# Fitting a nanobody to a mixed surface on a Vibrio DUF3316 protein

A patch of aromatic and sulfur-containing side chains bordered by amides and charges poses two problems at once. A binder has to cover the greasy part closely while leaving the polar groups with partners or access to water. The site on this DUF3316 domain-containing protein from Vibrio was such a surface, mostly helical, with a strand and loops alongside.

The target sequence: MKRLLNLKTLLTITAASLSSMAFAGGYQWTTDEKTIEGHVVSSKAAAYREGLNMIMYFENLDSRQLSRFLTSQTDEADRSSVSIEDATVFVDEYLKRNGDIVYQPIMNVSYSYRSLISPDRQ

The starting 117-residue nanobody: QVQLQESGGGLVQPGGSLRLSCAASGSIDGDYDMGWYRQAPGKQREPVAISHDDGSTNYAEPVKGRFTISRDNAQNKVYLQMNSLKPEDTAVYYCWLLFPKYFETSWGQGTQVTVSS

Predicted starting complex, target first:
Amino acid sequence: MKRLLNLKTLLTITAASLSSMAFAGGYQWTTDEKTIEGHVVSSKAAAYREGLNMIMYFENLDSRQLSRFLTSQTDEADRSSVSIEDATVFVDEYLKRNGDIVYQPIMNVSYSYRSLISPDRQ
Amino acid sequence: QVQLQESGGGLVQPGGSLRLSCAASGSIDGDYDMGWYRQAPGKQREPVAISHDDGSTNYAEPVKGRFTISRDNAQNKVYLQMNSLKPEDTAVYYCWLLFPKYFETSWGQGTQVTVSS
């Protein structure tokens, strides 16, 4: 079994070489999406007004405040890098069991942020 | 459910001051933002000042330096101190509360502020 010992030694050297080439740390950008449901209302016009209020609220937030809605639980995210790429509101129409028709503004938010990447661990 | 009740509106001369108050009652469970929106005749409702749960604040540009939002978490109240009032500040002022985890909002009935000589 003389060749088997050489293969194990060669594999050990190869594995050590690959481990020693671990990438250095840096930032990586992520784009993600979130759906935010607004208040259910009794008319379509009121639903669009609530949708506009949602957009205006988000337009006044800085990146750290935005991160509370979008990335608040991510340890590696740079909270100062959060920005909205796109936000749109559409209105869902629902029929309830009692026969009422109600409306809900739904905002889709596309956003980006950067994260620090660990070169050795994932 | 959360109920909001505003007070402190009225008629004031330009350059004068008013202090608005809002009390929140009902099912207040968890972190929340509170603040003020306003709606002038023929215009859309716009944010004025927001006090976030983490203690940060936002002000609309036309009111910066003149208006100050403050908050009493023990009583679930928010206040808007309005100084150096101008005729363009005339509006119905609405108290507003948001639970940011689910974007669940509540609105007050509004209080009229009129700035006129």

Residues are numbered sequentially along each chain, without an antibody numbering scheme. All structures and binding changes here were computed, and none was checked by measurement. A script chose the swaps, and each mutant was compared with the parent sequence, meaning the best design up to that point.

## D33->E and N58->L

The binder's D33, in CDR1, hydrogen-bonded to target Y57 and formed a salt bridge with R68. Its N58, in CDR2, hydrogen-bonded to target Q65 and the N60 backbone. With both swapped, the mutant was expected to bind about as well, and the parent sequence stayed. The pose shifted, with E33 against Y57 and L58 against N60, so new packing may have offset the lost polar bonds.

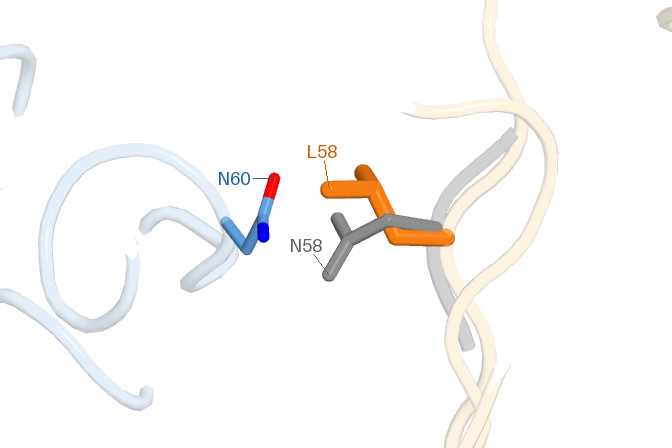
N58->L near target N60, with the old binder laid onto the new pose; old side chains are gray, new ones orange and target residues blue. Only one of the repeated predictions is pictured each time, with dashes for its possible hydrogen bonds; the description keeps to bonds found in a majority of the models.

## D33->T and D53->A

These swaps removed two binder carboxylates: D33, paired with target Y57 and R68, and CDR2's D53, which only grazed R68. A weaker binder was expected, and the mutant was dropped. It could not be placed reliably on the target. Less negative charge near the arginine was one possible cause.

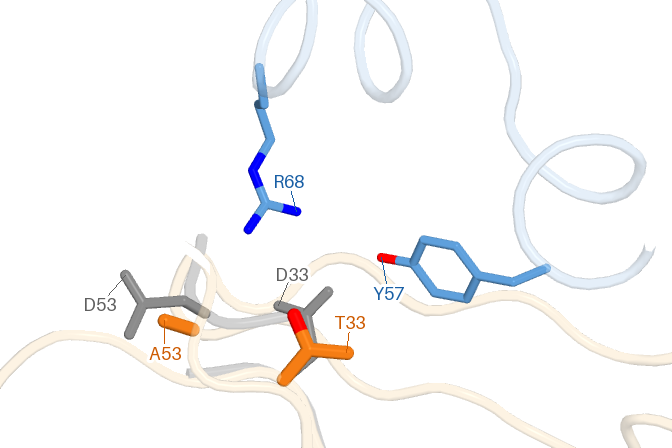
D33->T and D53->A overlaid on the parent's pose, near target Y57 and R68.

## N58->H

Here histidine alone replaced the binder amide that linked target N60 and Q65. The mutant was expected to be a weaker binder, with no dependable pose, and was not kept. A bulkier ring may have been unable to reproduce asparagine's hydrogen-bond geometry.

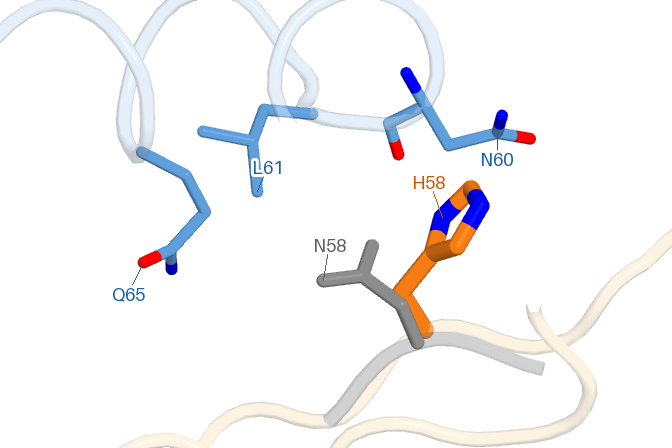
N58->H beside target N60, L61 and Q65.

## L98->I and P100->Y

In the binder's CDR3, L98 rested on target Y57 and P100 on F69. Swapping both gave what was expected to be a stronger binder, and it became the parent sequence.

I98 and Y100 kept those same partners. Binder D33 gained packing against Y57 and H52 against Q65, while the D33 salt bridge and the packing of binder P47 and I50 were lost. Tyrosine plausibly offered F69 a broader surface than proline had, though this pair alone could not assign the credit.

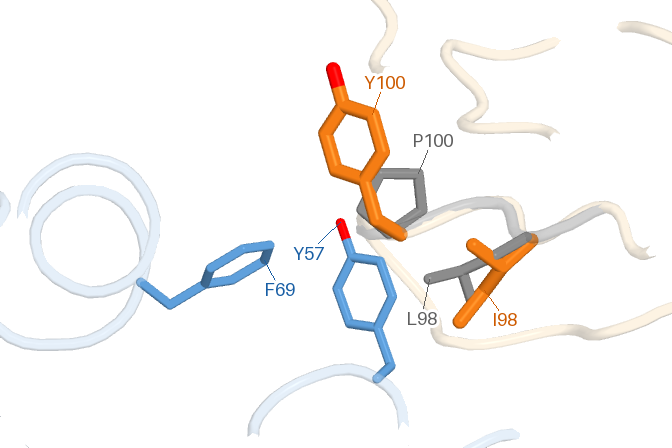
P100->Y and L98->I near target Y57 and F69, with the old binder laid onto the new pose.

## S56->Q and F103->E

The binder's S56, in CDR2, hydrogen-bonded to target Q65, while CDR3's F103 nestled among I36, M54, Y57, F58 and F69. This mutant was expected to be a far weaker binder and was discarded. No convincing complex emerged. Burying a carboxylate among hydrophobic side chains is costly, which made E103 the likelier culprit, although Q56 may have contributed.

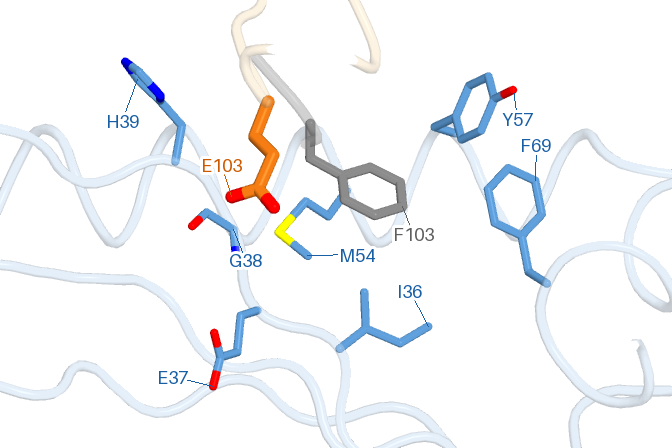
F103->E overlaid on the parent's pose, among target I36, E37, G38, H39, M54, Y57 and F69.

## F103->L

Leucine kept binder position 103 hydrophobic but removed the ring that lay in that target cluster. The prediction was a much weaker binder with no settled placement, so F103 stayed. Greasiness alone was apparently insufficient, and the pocket seemed to need a broad, flat side chain.

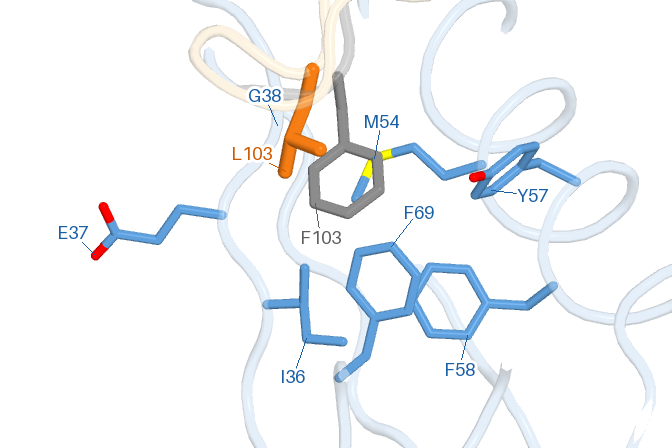
F103->L overlaid on the parent's pose, among target I36, E37, G38, M54, Y57, F58 and F69.

## S56->T and Y102->K

Binder S56 had its hydrogen bond to target Q65, and Y102, in CDR3, lightly brushed E37, G38 and H39. Together these swaps were expected to make a far weaker binder, and neither was retained. The pose was uncertain. The parent's modest contacts did not explain so large a drop.

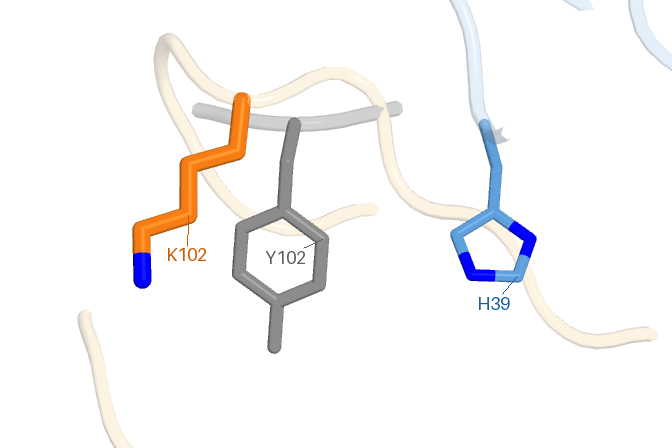
Y102->K beside target H39.

## N58->M

In this parent, binder N58 made only glancing contact with target N60, D62 and Q65. Methionine there was expected to give a much weaker binder, and the mutant, which lacked a trustworthy pose, was rejected. A long nonpolar chain may have suited this polar rim poorly, though leucine had been tolerated earlier alongside E33.

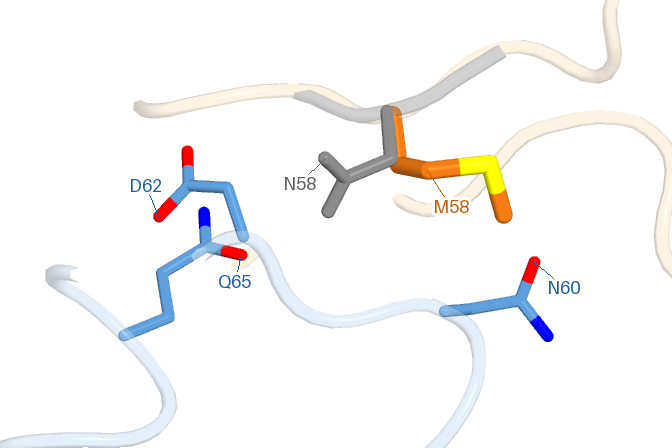
N58->M overlaid on the parent's pose, near target N60, D62 and Q65.

## F103->V

This swap put a small, branched side chain in place of the binder ring that reached target I36, M54, Y57, F58 and F69. A far weaker binder was expected, with no clear docking position, and the parent stood. Valine probably left even more of the pocket empty than leucine had.

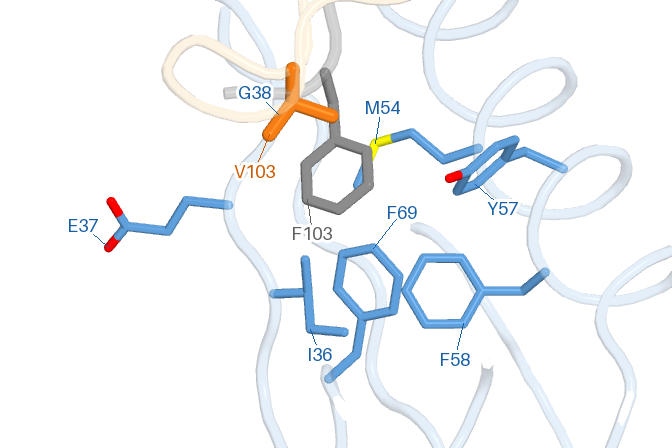
F103->V overlaid on the parent's pose, among target I36, E37, G38, M54, Y57, F58 and F69.

## D54->E and Y102->K

The binder's D54, in CDR2, formed a salt bridge with target R68, while Y102 skimmed E37 through H39. The mutant was expected to be a much weaker binder and was set aside. Its placement was unresolved. Two poor results now shared K102, casting suspicion on the lysine, but it was never tested alone.

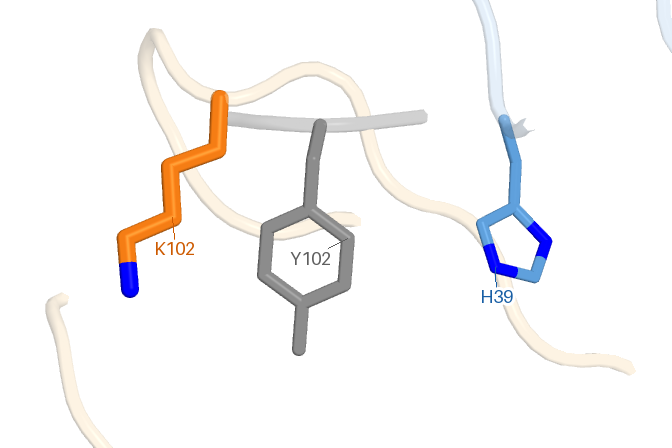
Y102->K next to target H39.

## D33->Y and I98->V

Both binder residues lay against target Y57, and D33 also hydrogen-bonded to it. This pair was expected to yield a far weaker binder and went no further. No reliable pose was found. Adding bulk on one side of Y57 while trimming it on another may have spoiled the fit.

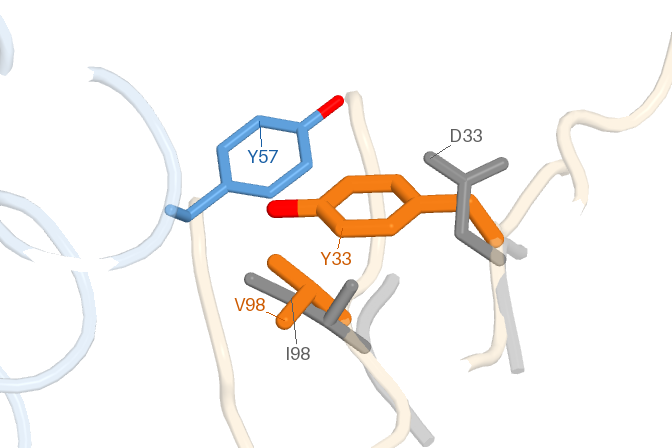
D33->Y and I98->V around target Y57.

## S56->D

Aspartate replaced the binder serine that hydrogen-bonded to target Q65. The mutant was expected to be a stronger binder and took over as the parent sequence, keeping I98 and Y100.

D56 preserved the Q65 bond, and binder N58 gained a hydrogen bond to target D62. The new carboxylate also sat close to D62, normally an unfavorable pairing. The target's nearby R64 may have compensated, since a later model showed it forming a salt bridge with D56.

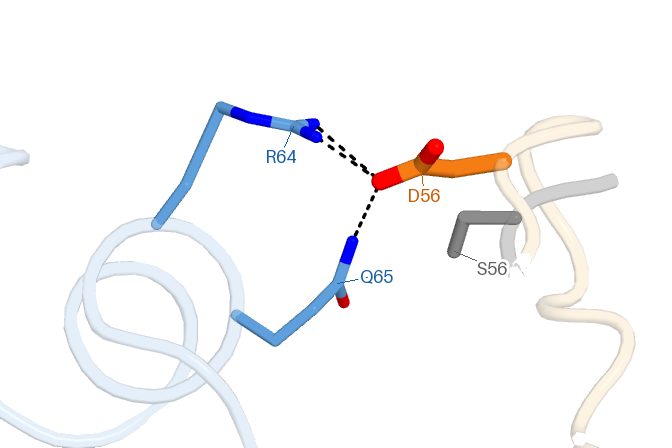
S56->D near target R64 and Q65.

## Y102->H

Binder Y102 now lay along target E37, G38 and H39, with a backbone-to-backbone hydrogen bond to H39. With histidine, expected binding was essentially unchanged, so tyrosine stayed. H102 kept all those contacts, and binder H52 and N58 gained hydrogen bonds to Q65. A main-chain bond does not require a particular side chain, which may explain why another polar ring served.

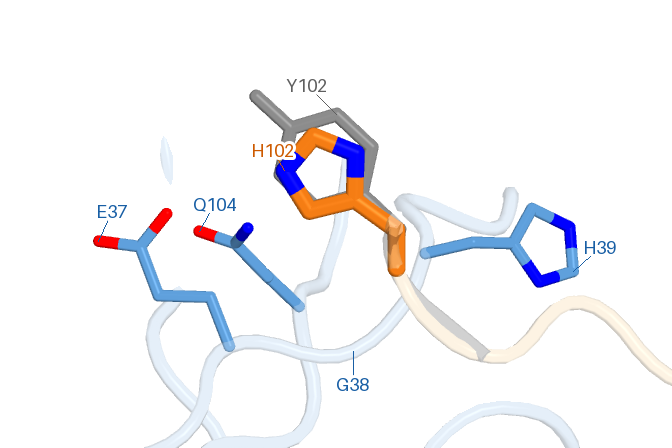
Y102->H beside target E37, G38, H39 and Q104.

## I98->P

The binder's I98 leaned on target Y57. Proline in its place was expected to produce a far weaker binder, and it was not adopted. The complex could not be modelled with confidence. Proline removes a backbone NH and restricts the chain, so it may have distorted the start of CDR3.

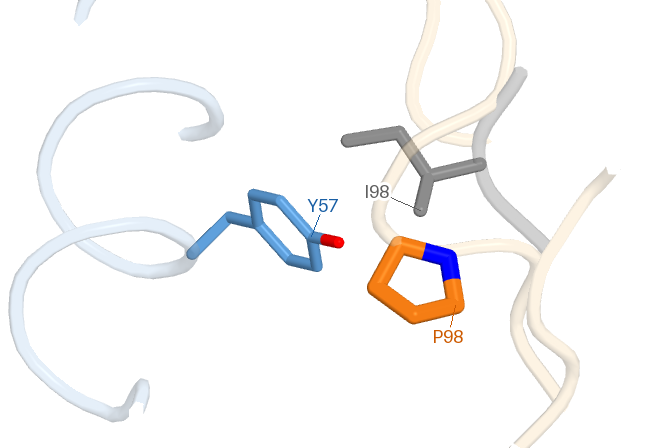
I98->P overlaid on the parent's pose, beside target Y57.

## Y102->F and F103->Y

These swaps moved a hydroxyl from binder position 102, along target E37 through H39, to position 103, in the hydrophobic pocket. The expected result was a much weaker binder without a credible pose, and the parent was retained. A buried hydroxyl lacking room or a partner could explain it, although F102 could not be ruled out.

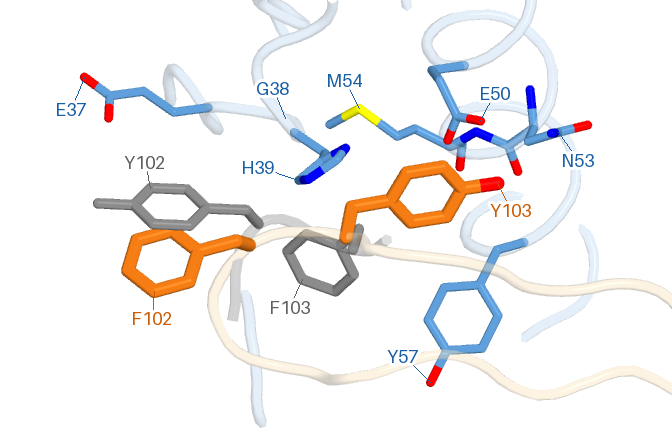
F103->Y and Y102->F overlaid on the parent's pose, near target E37, G38, H39, E50, N53, M54 and Y57.

## E104->D

The binder's E104, in CDR3, lay against target H39. Shortening it by one methylene was expected to make a far weaker binder, so glutamate remained. No pose was well supported. The charge was unchanged, which pointed to reach or loop shape, but that one contact hardly explained the size of the loss.

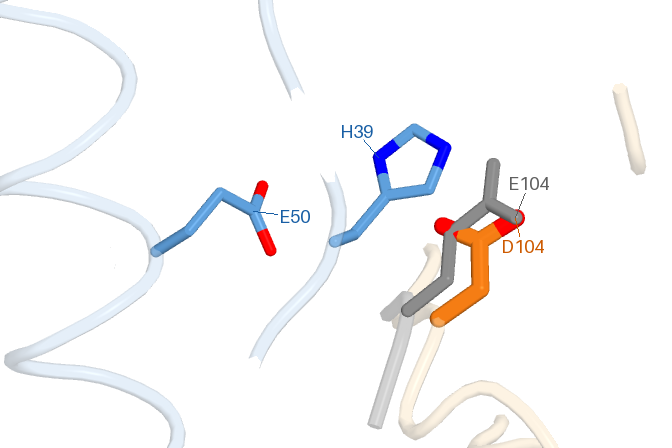
E104->D overlaid on the parent's pose, near target H39 and E50.

## H52->F

In CDR2, binder H52 pressed against target Q65. The phenylalanine mutant was expected to be a stronger binder, and it became the parent sequence.

F52 touched both Q65 and L61, and the binder's framework Y37 gained packing on M56 plus hydrogen bonds to the M56 backbone and to N60. Binder P47 left N60, and D53 and D54 lost their salt bridges with R68. A nonpolar ring probably suited L61 better, and the new contacts apparently outweighed those exposed charge pairs.

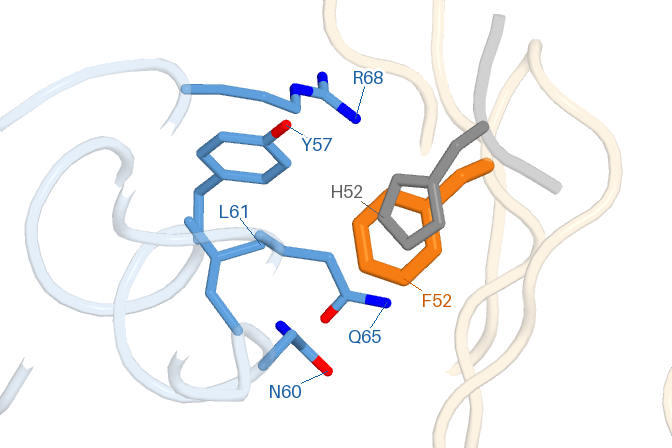
H52->F among target Y57, N60, L61, Q65 and R68.

## Y100->P

This swap restored the original proline where binder Y100 spanned target Y57 and F69. A far weaker binder was expected, and tyrosine was kept.

P100 still touched Y57 but no longer reached F69. Binder D56 lost its salt bridge with R64 and F103 its contact with G38, while F52 gained Y57 and D54 regained R68. This single reversal suggested that Y100 had contributed to the earlier gain alongside I98.

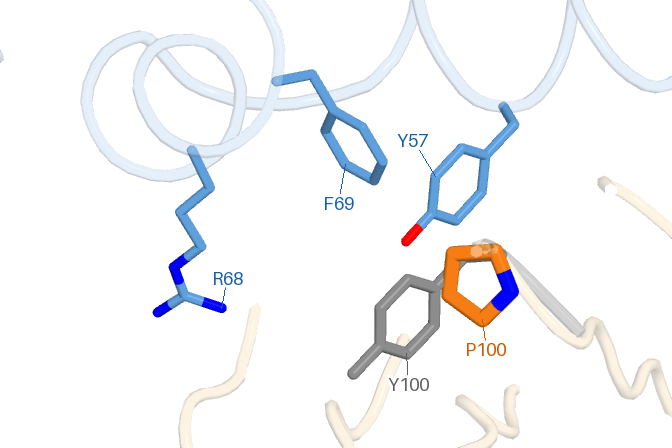
Y100->P near target Y57, R68 and F69.

## D33->P and D56->E

Binder D33 packed against and hydrogen-bonded to target Y57 and paired with R68. D56, close to target D62, bonded to R64 and Q65. The mutant was expected to be a much weaker binder and was abandoned. With no firm pose, the cause remained open: proline removed a carboxylate and constrained CDR1, while glutamate may have overshot its partners.

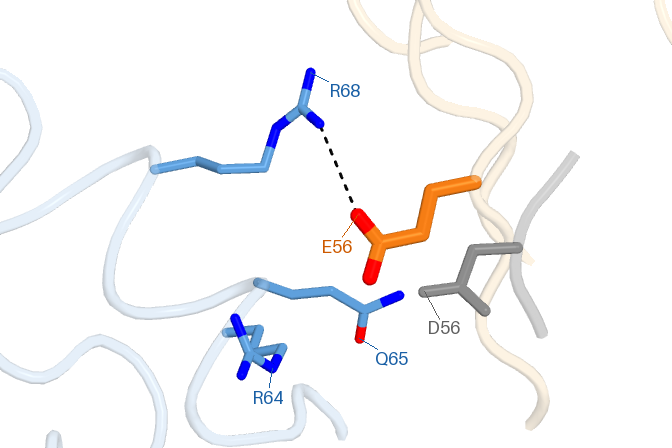
D56->E near target R64, Q65 and R68.

## The final design

The best design overall carried H52->F, S56->D, L98->I and P100->Y. It was expected to be a far stronger binder than the starting nanobody, although its modelled interface was only moderately certain.

The final sequence: QVQLQESGGGLVQPGGSLRLSCAASGSIDGDYDMGWYRQAPGKQREPVAISFDDGDTNYAEPVKGRFTISRDNAQNKVYLQMNSLKPEDTAVYYCWLIFYKYFETSWGQGTQVTVSS

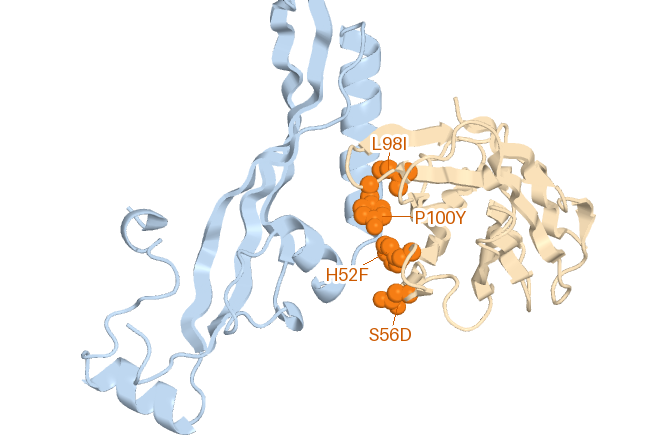
The whole final complex, with the target pale blue, the binder pale orange and side chains that differ from the start as orange spheres.

## What the predictions favor

The predictions favored a hydrophobic center built around target Y57. Binder F103 filled the pocket that Y57 formed with I36, M54, F58 and F69, and every mutant that replaced it fared far worse. Y100 supplied a second ring across Y57 and F69, with I50, W96 and I98 also packed around Y57. F52 extended the nonpolar cover to L61, and framework Y37 and W107 covered M56.

At the rim, the models favored short polar side chains on the binder: D33 toward Y57 and R68, D56 toward R64 and Q65, and N58 toward N60 and Q65. Beside target H39, position 102 accepted tyrosine or histidine, while 104 preferred glutamate to aspartate. Individual salt bridges to R68 could be lost even as predicted binding improved.

The swaps to avoid, on these predictions, were smaller aliphatic side chains at 103, proline at 98 or 100, and histidine or methionine at 58. Charge or a hydroxyl at 103 and lysine at 102 also looked unfavorable, though they were seen only in paired swaps.